Nanobody design against a DUF721 domain-containing protein from Poribacteria bacterium

Target sequence: MMQYKNTKKNLTEFQSAVVEVYRQQLAKYLPGVDILDAFATDGIIQVRLNDAAMRDFATGKRVVRLAIKVEDQFNVTLLPHVIPHEN

Starting nanobody, numbered sequentially along the chain: QVQLVESGGGLAQAGGSLRLSCAASGRTFDTFASAWFRQPPGKEREFVAAGIWSEGSTYYADSVKGRFTISRDNAKNTVYLQMNSLKPEDTAVYYCAAFVRSSGGSRNTIAYWGQGTQVTVSS

In silico complex, binder last:
């Protein structure tokens, strides 16, 4: 019933809780990797990250591993994307 | 039929405490996670806390960390929000949610919501 509107985010309140948990995991384990935006398409939560997510291979792996943990905890599909060079 | 009923709200002084309860009425269901959201006056509903019961993980909004604790009593099928060190900005209608996995092979979650309980914190 409660959905976020405007800005093309299209997140339900449940989905917004999932994104917030992922943000906290990133802040804890990968400081500097930040969420720029999030939206849902067809029940899939998509999270746009800053380019710190690509700073090295180990960071990229950890971004994905943290997302998989959150996916399993909340029974969702959560796809992190890196946004190349955007101001 | 399952409904969630929040209780324990009311008026508190800044620095005080309240304990919210969220009980399922009617048939029980197999929840894997629960959450609390709140809607401050004139604002959108915002996340407060979540619990993942199979592994005992809990998560909190930054504004409530260290002050609020989510928990569950499995025997009573009741979820709690212990609210300590209350501030006027905690004033809101608080809603609980229960999350149930859908059957089959899809990763869908069904959310059940309560009708809310008012918390008012005066200075």
């Amino acid at each position: 019933m409660m959905q976020y509107k405007n800005t093309k985010k299209n997140l339900t309140e449940f989905q917004s809780a999932v994104v917030e948990v992922y943000r906290q995991q990133l802040a804890k384990y990968l400081p500097g990797v930040d969420i720029l935006d999030a939206f849902a398409t067809d029940g899939i939560i998509q999270v746009r990250l800053n380019d710190a997510a690509m700073r090295d291979f180990a960071t990229g792996k950890r971004v994905v591993r943290l997302a998989i943990k959150v996916e399993d905890q909340f029974n969702v599909t959560l796809l992190p994307h890196v946004i190349p060079h955007e101001n | 039929q399952v409904q969630l009923v929040e209780s324990g709200g009311g008026l508190a002084q800044a620095g005080g405490s309240l304990r919210l309860s969220c009980a399922a009425s009617g048939r029980t269901f197999d929840t894997f996670a629960s959450a609390w959201f709140r809607q401050p006056p004139g604002k959108e509903r915002e996340f407060v806390a979540a619990g993942i019961w199979s592994e005992g993980s809990t998560y909190y909004a930054d504004s409530v960390k260290g002050r609020f604790t989510i928990s569950r009593d499995n025997a009573k099928n009741t979820v709690y929000l212990q609210m300590n060190s209350l501030k006027p900005e905690d004033t809101a209608v608080y809603y609980c949610a229960a999350f149930v996995r859908s059957s089959g092979g899809s990763r869908n979650t069904i959310a059940y919501w309560g009708q809310g309980t008012q918390v008012t914190v005066s200075s």

All structures and effects on binding described here are a prediction model's estimates, and none has been measured.

Mutant 1. Y59→I + F99→G, in the binder's CDR2 and CDR3 respectively, is inferior by the score to the starting design, which serves as the baseline. Neither sequence is placed on the target reliably, so there are no contacts to compare. The pair removes two aromatic rings, leaving a branched aliphatic group at 59 and no side chain at 99. That may reduce the surface available for packing, but the cost cannot be assigned to either replacement.

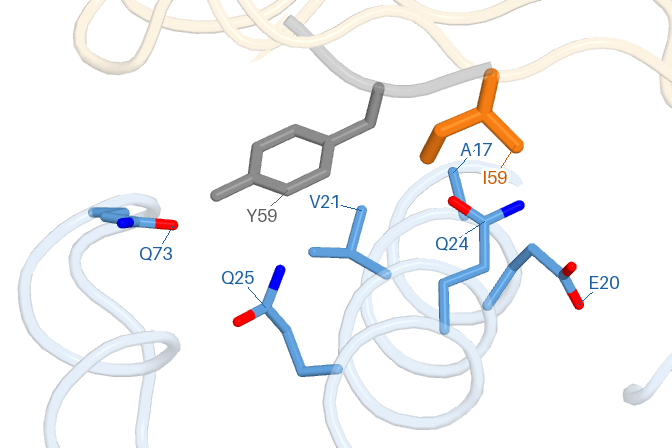
Y59→I with target A17, V21, Q24, Q25 and Q73, showing the old side chain in gray, the new one in orange and target residues in blue. Each close-up shows one of several predicted models, with close polar atoms joined by dashes; only those that persist from model to model count as bonds in the text.

Mutant 2. Y59→R on its own also scores as inferior to the baseline. Arginine puts a long, flexible, positively charged chain where CDR2 had a rigid ring with a hydroxyl. The model still finds no dependable binding arrangement, so contacts cannot explain the drop. Y59 stays.

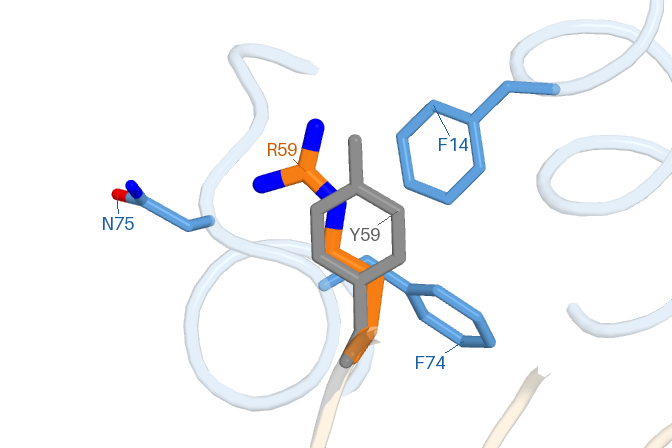
Y59→R near target F14, F74 and N75, with the old binder superimposed on the new pose.

Mutant 3. With A111→I in CDR3, the result is inferior by the score. Isoleucine offers more hydrophobic surface than alanine, but the position of the binder remains uncertain with either residue, and no partner for that surface can be identified. The starting design remains the baseline.

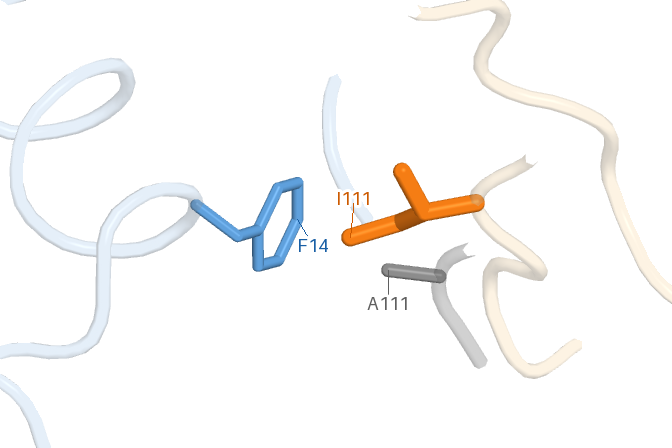
A111→I beside target F14.

Mutant 4. S102→G, also in CDR3, is far superior by the score and becomes the baseline. A credible complex now emerges, although G102 itself has no persistent contact with the target. The effect is therefore probably indirect. Glycine can adopt backbone angles that are unfavorable for other residues, and it may let the loop settle into a shape that presents its other residues to the target.

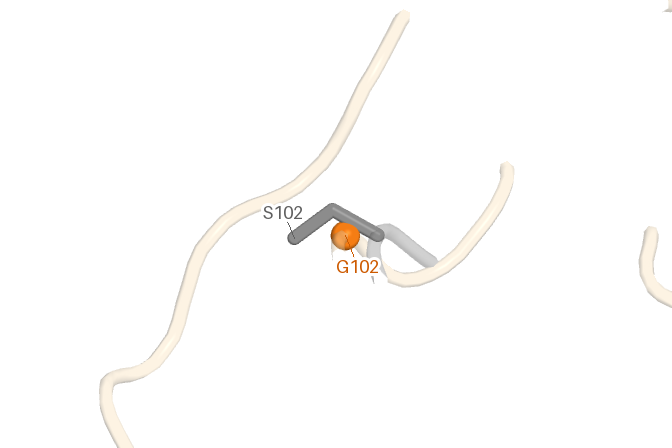
S102→G, with no target residue near enough to be drawn.

Mutant 5. The pair F32→L + N108→P is far inferior to the new baseline by the score. In the baseline, F32 in CDR1 rests against target F74 and N75, where a helix gives way to a loop, and the backbone of N108 in CDR3 hydrogen-bonds to target N75. The mutant has no reliable pose. Leucine lacks the flat face of phenylalanine, while proline has no amide hydrogen and restricts the backbone. Either could disturb the fit around target N75, and their effects cannot be separated. Both are dropped.

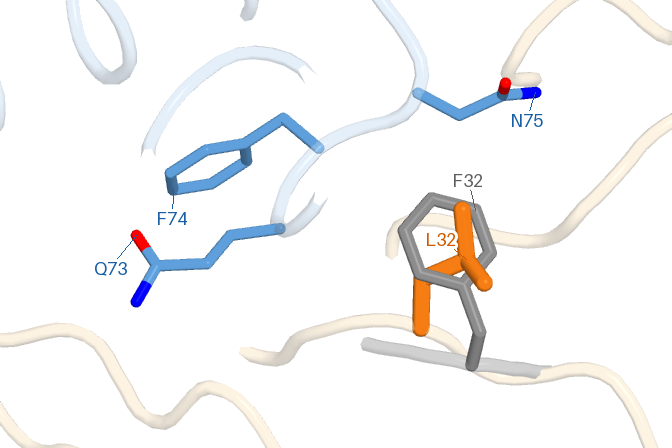
F32→L, one of the two replacements, with target Q73, F74 and N75.

Mutant 6. F99→L gives a design that is superior by the score, and it joins G102 in the baseline. Both the old and the new CDR3 side chain lie against target F14, so the hydrophobic contact survives the loss of the ring. Elsewhere, binder T109 gives up a hydrogen bond to target N75. These contacts do not account for the gain, though the smaller, more adaptable leucine may fit beside F14 more comfortably.

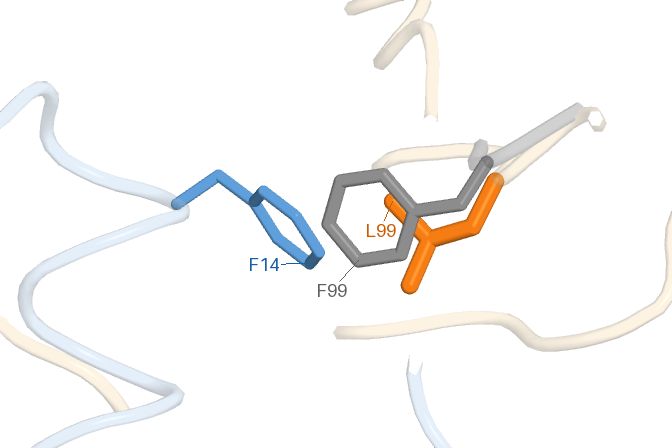
F99→L next to target F14.

Mutant 7. By the score, Y59→S is far inferior. In the baseline, Y59 packs against target V21, Q73 and F74, reaching across two helical stretches, and also hydrogen-bonds to Q73. With serine, the model no longer places the binder with any certainty. Serine keeps a hydroxyl but holds it close to the backbone, and it has no ring to cover the valine and phenylalanine. The site appears to need tyrosine's reach and packing surface, so Y59 is retained.

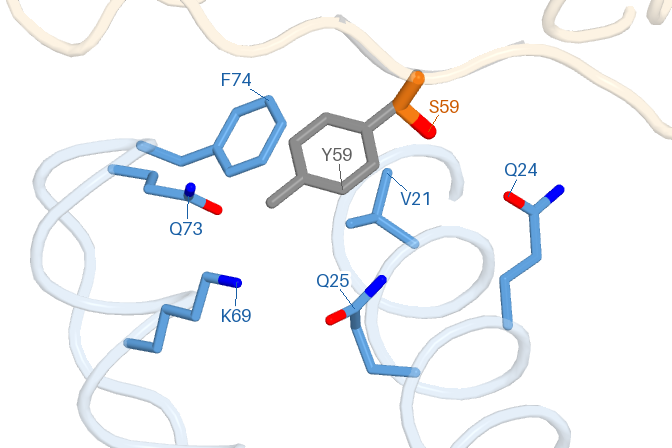
Y59→S with target V21, Q73 and F74, the mutant superimposed on the earlier design's pose.

Mutant 8. F32→H proves inferior to the baseline by the score. Phenylalanine packs against target F74 and N75, whereas histidine lies against target Q73 and hydrogen-bonds to its backbone. The smaller, more polar ring thus gains a hydrogen bond but leaves the aromatic F74. In this background the exchange seems not to pay, and the baseline keeps F32.

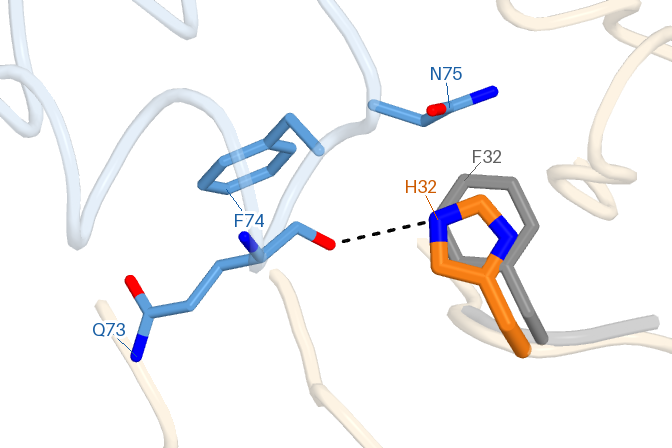
F32→H alongside target Q73, F74 and N75.

Mutant 9. Combining Y59→A + T109→S yields a design far inferior by the score. Y59 had supplied its packing on target V21, Q73 and F74 and its hydrogen bond to Q73. T109, in CDR3, had touched target F14 while hydrogen-bonding to the backbone of target F74 and N75. No trustworthy complex remains. Given mutant 7, removing the tyrosine ring could be enough to explain this, so the cost of losing threonine's methyl group is unknown. Neither replacement is kept.

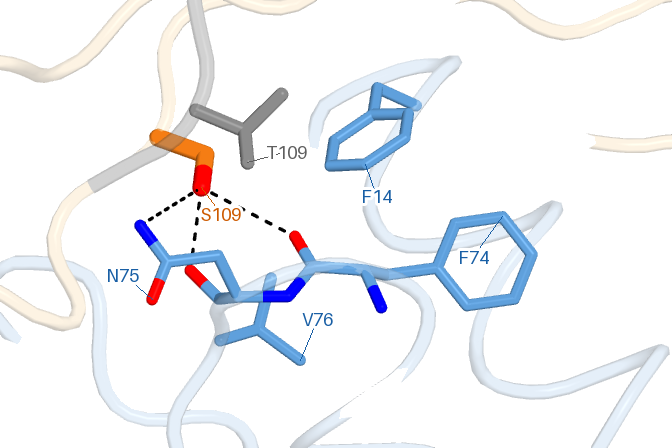
T109→S, one of the two replacements, with target F14, F74, N75 and V76.

Mutant 10. S106→E leaves the score essentially level with the baseline. This CDR3 position makes no lasting contact with the target as either serine or glutamate. The added negative charge presumably sits in solvent, where it has little to gain or lose, and the baseline is unchanged.

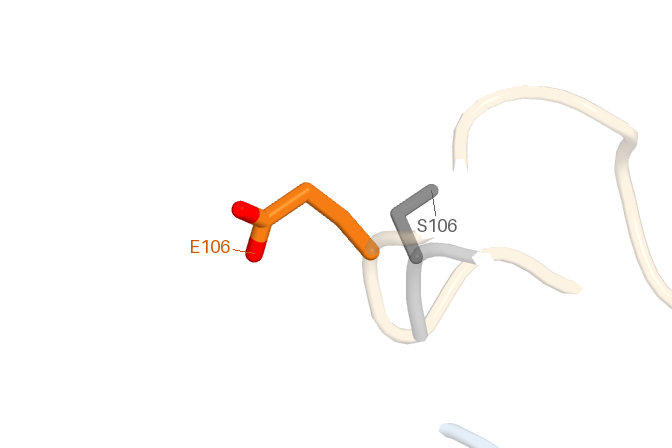
S106→E, with no target residue within drawing range.

Mutant 11. L99→R is far inferior by the score. The baseline leucine sits against target F14, and with arginine the predicted complex becomes unreliable. A likely reason is that the long, charged side chain is hard to accommodate at a hydrophobic contact, where it would have to shed water without a compensating partner. L99 stays.

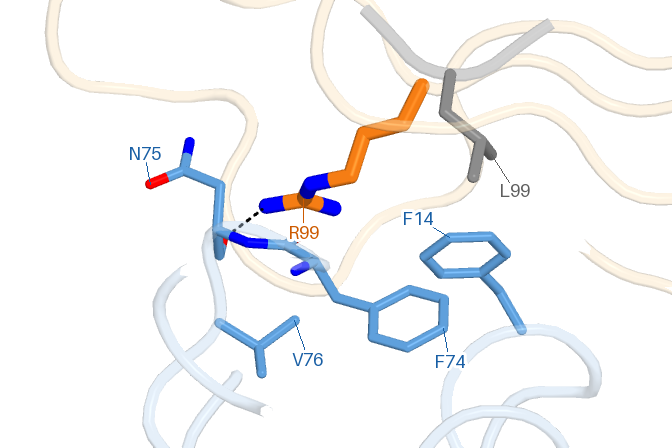
L99→R with target F14, F74, N75 and V76.

Mutant 12. For S106→D, the score is about the same as the baseline's. Like serine and glutamate, aspartate forms no consistent contact with the target. Acidic side chains of two lengths are now tolerated here without benefit, which suggests that position 106 contributes little to recognition. Serine is kept.

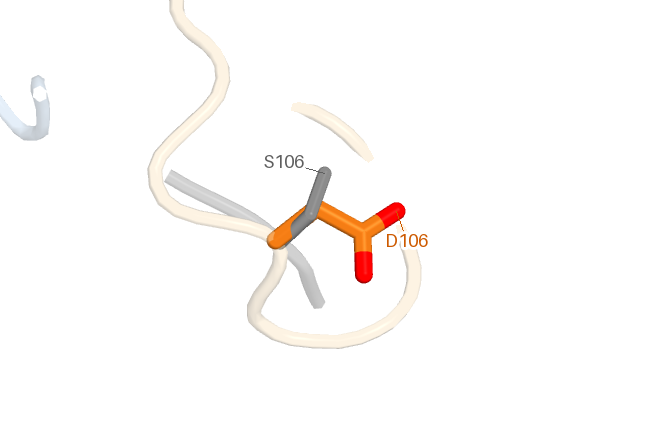
S106→D, with no target residue close enough to appear.

Mutant 13. The single replacement T109→I comes out far inferior by the score. Threonine packs on target F14 and hydrogen-bonds to the backbone of target F74 and N75. Isoleucine touches more of the target, namely F14, F74, N75 and V76, but makes neither hydrogen bond. Binder F32 also loses its packing on target N75, and binder R101 its hydrogen bond to that residue. Both threonine and isoleucine branch at the beta carbon, so the likely difference is the hydroxyl, together with the added bulk. Extra nonpolar contact apparently cannot make up for leaving the target's backbone without a partner. T109 is retained.

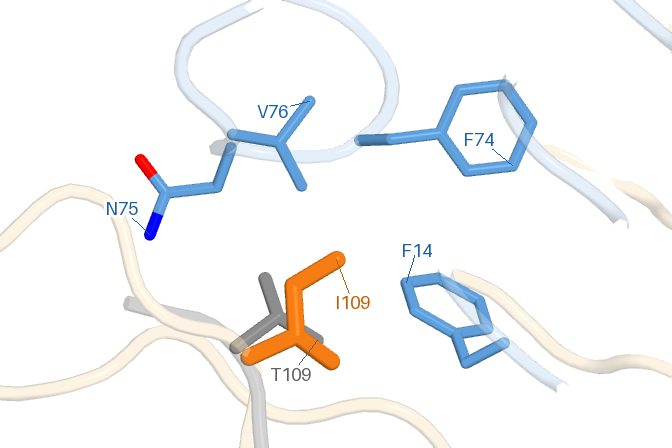
T109→I among target F14, F74, N75 and V76.

Mutant 14. F32→H + A111→I is superior by the score, and both replacements enter the baseline. H32 trades phenylalanine's packing on target F74 and N75 for a hydrogen bond to the backbone of target Q73. I111 reaches target F14, whereas alanine had no stable contact. In addition, binder Y59 now packs on target Q25, and binder L99 on target F74.

Each replacement was inferior when tried alone. Mutant 8 differs from this design only at 111, so isoleucine is beneficial when H32 is present, plausibly through its contact with F14. Its earlier test, in mutant 3, lacked G102 and L99 and had no settled pose in which to use that contact. Whether H32 helps or is merely tolerated is unresolved, because A111→I is not tested alone in this background.

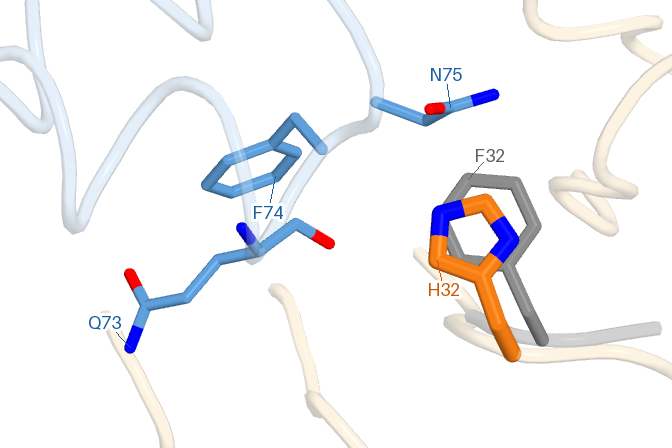
F32→H, one of the two replacements, with target Q73, F74 and N75.

Mutant 15. The score rates L99→Y as far inferior. Leucine in the current baseline contacts both target F14 and F74, while the tyrosine mutant has no dependable pose. An aromatic ring alone is unlikely to be the whole problem, since phenylalanine packed on F14 in an earlier baseline. Tyrosine's hydroxyl adds length and polarity at a hydrophobic site, and I111 may now leave less room. Taken with the arginine result, this points to a preference for a moderately sized nonpolar residue. L99 remains.

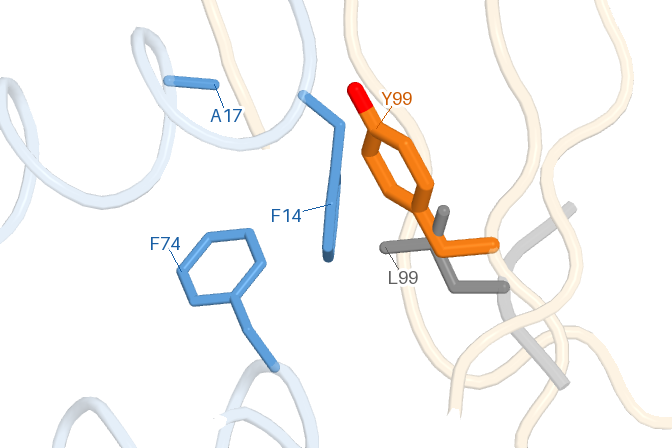
L99→Y with target F14, A17 and F74.

Mutant 16. Shortening a CDR2 side chain with E55→D makes the design superior by the score, and it becomes the baseline. Glutamate both hydrogen-bonds to target Q73 and packs against it, while aspartate keeps only the hydrogen bond. No new contact explains the improvement. With the same charge and one fewer methylene, aspartate may make that bond with better geometry or a smaller loss of flexibility.

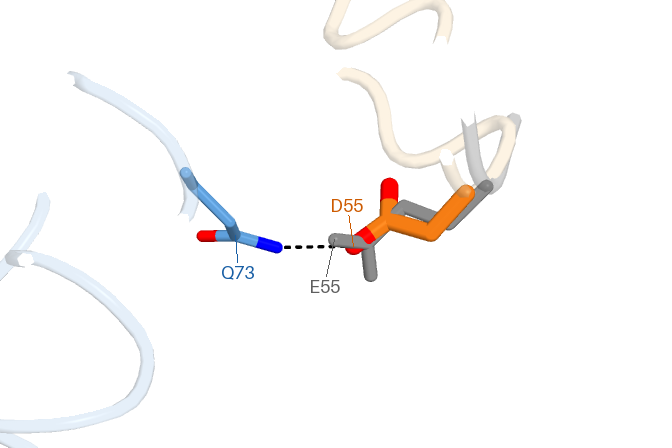
E55→D beside target Q73.

Mutant 17. I52→K, also in CDR2, is far inferior to the baseline by the score. Isoleucine packs against target Q73 and F74, and with lysine the model cannot place the binder reliably. Although the target's acidic D72 is nearby, there is no sign of a compensating charge pair. The position probably needs compact hydrophobic bulk against F74, which a flexible chain ending in a charge supplies poorly. I52 is kept.

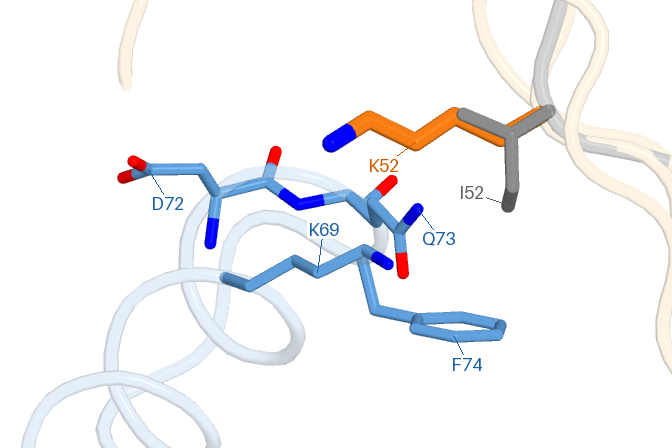
I52→K with target K69, D72, Q73 and F74, the mutant superimposed on the earlier design's pose.

The best design overall is mutant 16, which carries F32→H + E55→D + F99→L + S102→G + A111→I. It is far superior to the starting design by the score, and its interface is predicted with confidence.

Final sequence: QVQLVESGGGLAQAGGSLRLSCAASGRTFDTHASAWFRQPPGKEREFVAAGIWSDGSTYYADSVKGRFTISRDNAKNTVYLQMNSLKPEDTAVYYCAALVRGSGGSRNTIIYWGQGTQVTVSS

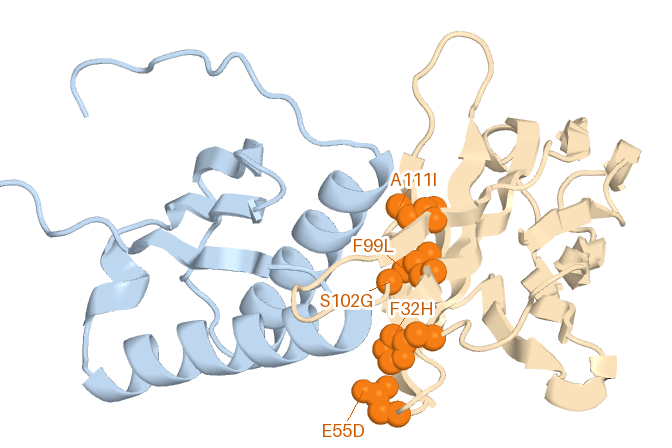
The whole final complex, with the target in pale blue, the binder in pale orange and the side chains that differ from the start as orange spheres.

The predictions favor a binder that covers the target's F14, V21 and F74 with well-fitted hydrophobic side chains. Binder L99, T109 and I111 gather around F14, while A50, I52, Y59 and L99 contact F74. Leucine is the best residue tried at 99, isoleucine is preferred to lysine at 52, and isoleucine at 111 helps in the background containing H32, L99 and G102. Position 59 favors tyrosine, which spans target V21, Q25, Q73 and F74 and also provides a hydrogen bond.

Beside this patch, the modelled complex relies on polar partners for target Q73 and N75. Binder D55, S57 and Y59 hydrogen-bond to Q73, with aspartate preferred to glutamate at 55. Binder R101 and the backbone of N108 bond to N75, and T109 to the backbone of F74 and N75, a role that appears to call for a small hydroxyl-bearing side chain. Glycine is favored at 102, probably for the loop shape it allows, while 106 accepts serine or either acidic residue.

Further predicted contacts are untested by replacement. The binder's framework F37 and F47 lie along the helix bearing target E13, A17 and V21, and the backbone of Y60 bonds to target Q24. Binder R45, D62 and R107 form salt bridges with target E13, R23 and D72 respectively, although D62 also sits near the like-charged target E20.

The predictions argue against a positive charge at 52 or 99, tyrosine at 99, removal of the ring at 59, and exchanging the hydrogen bonds of T109 for hydrophobic bulk.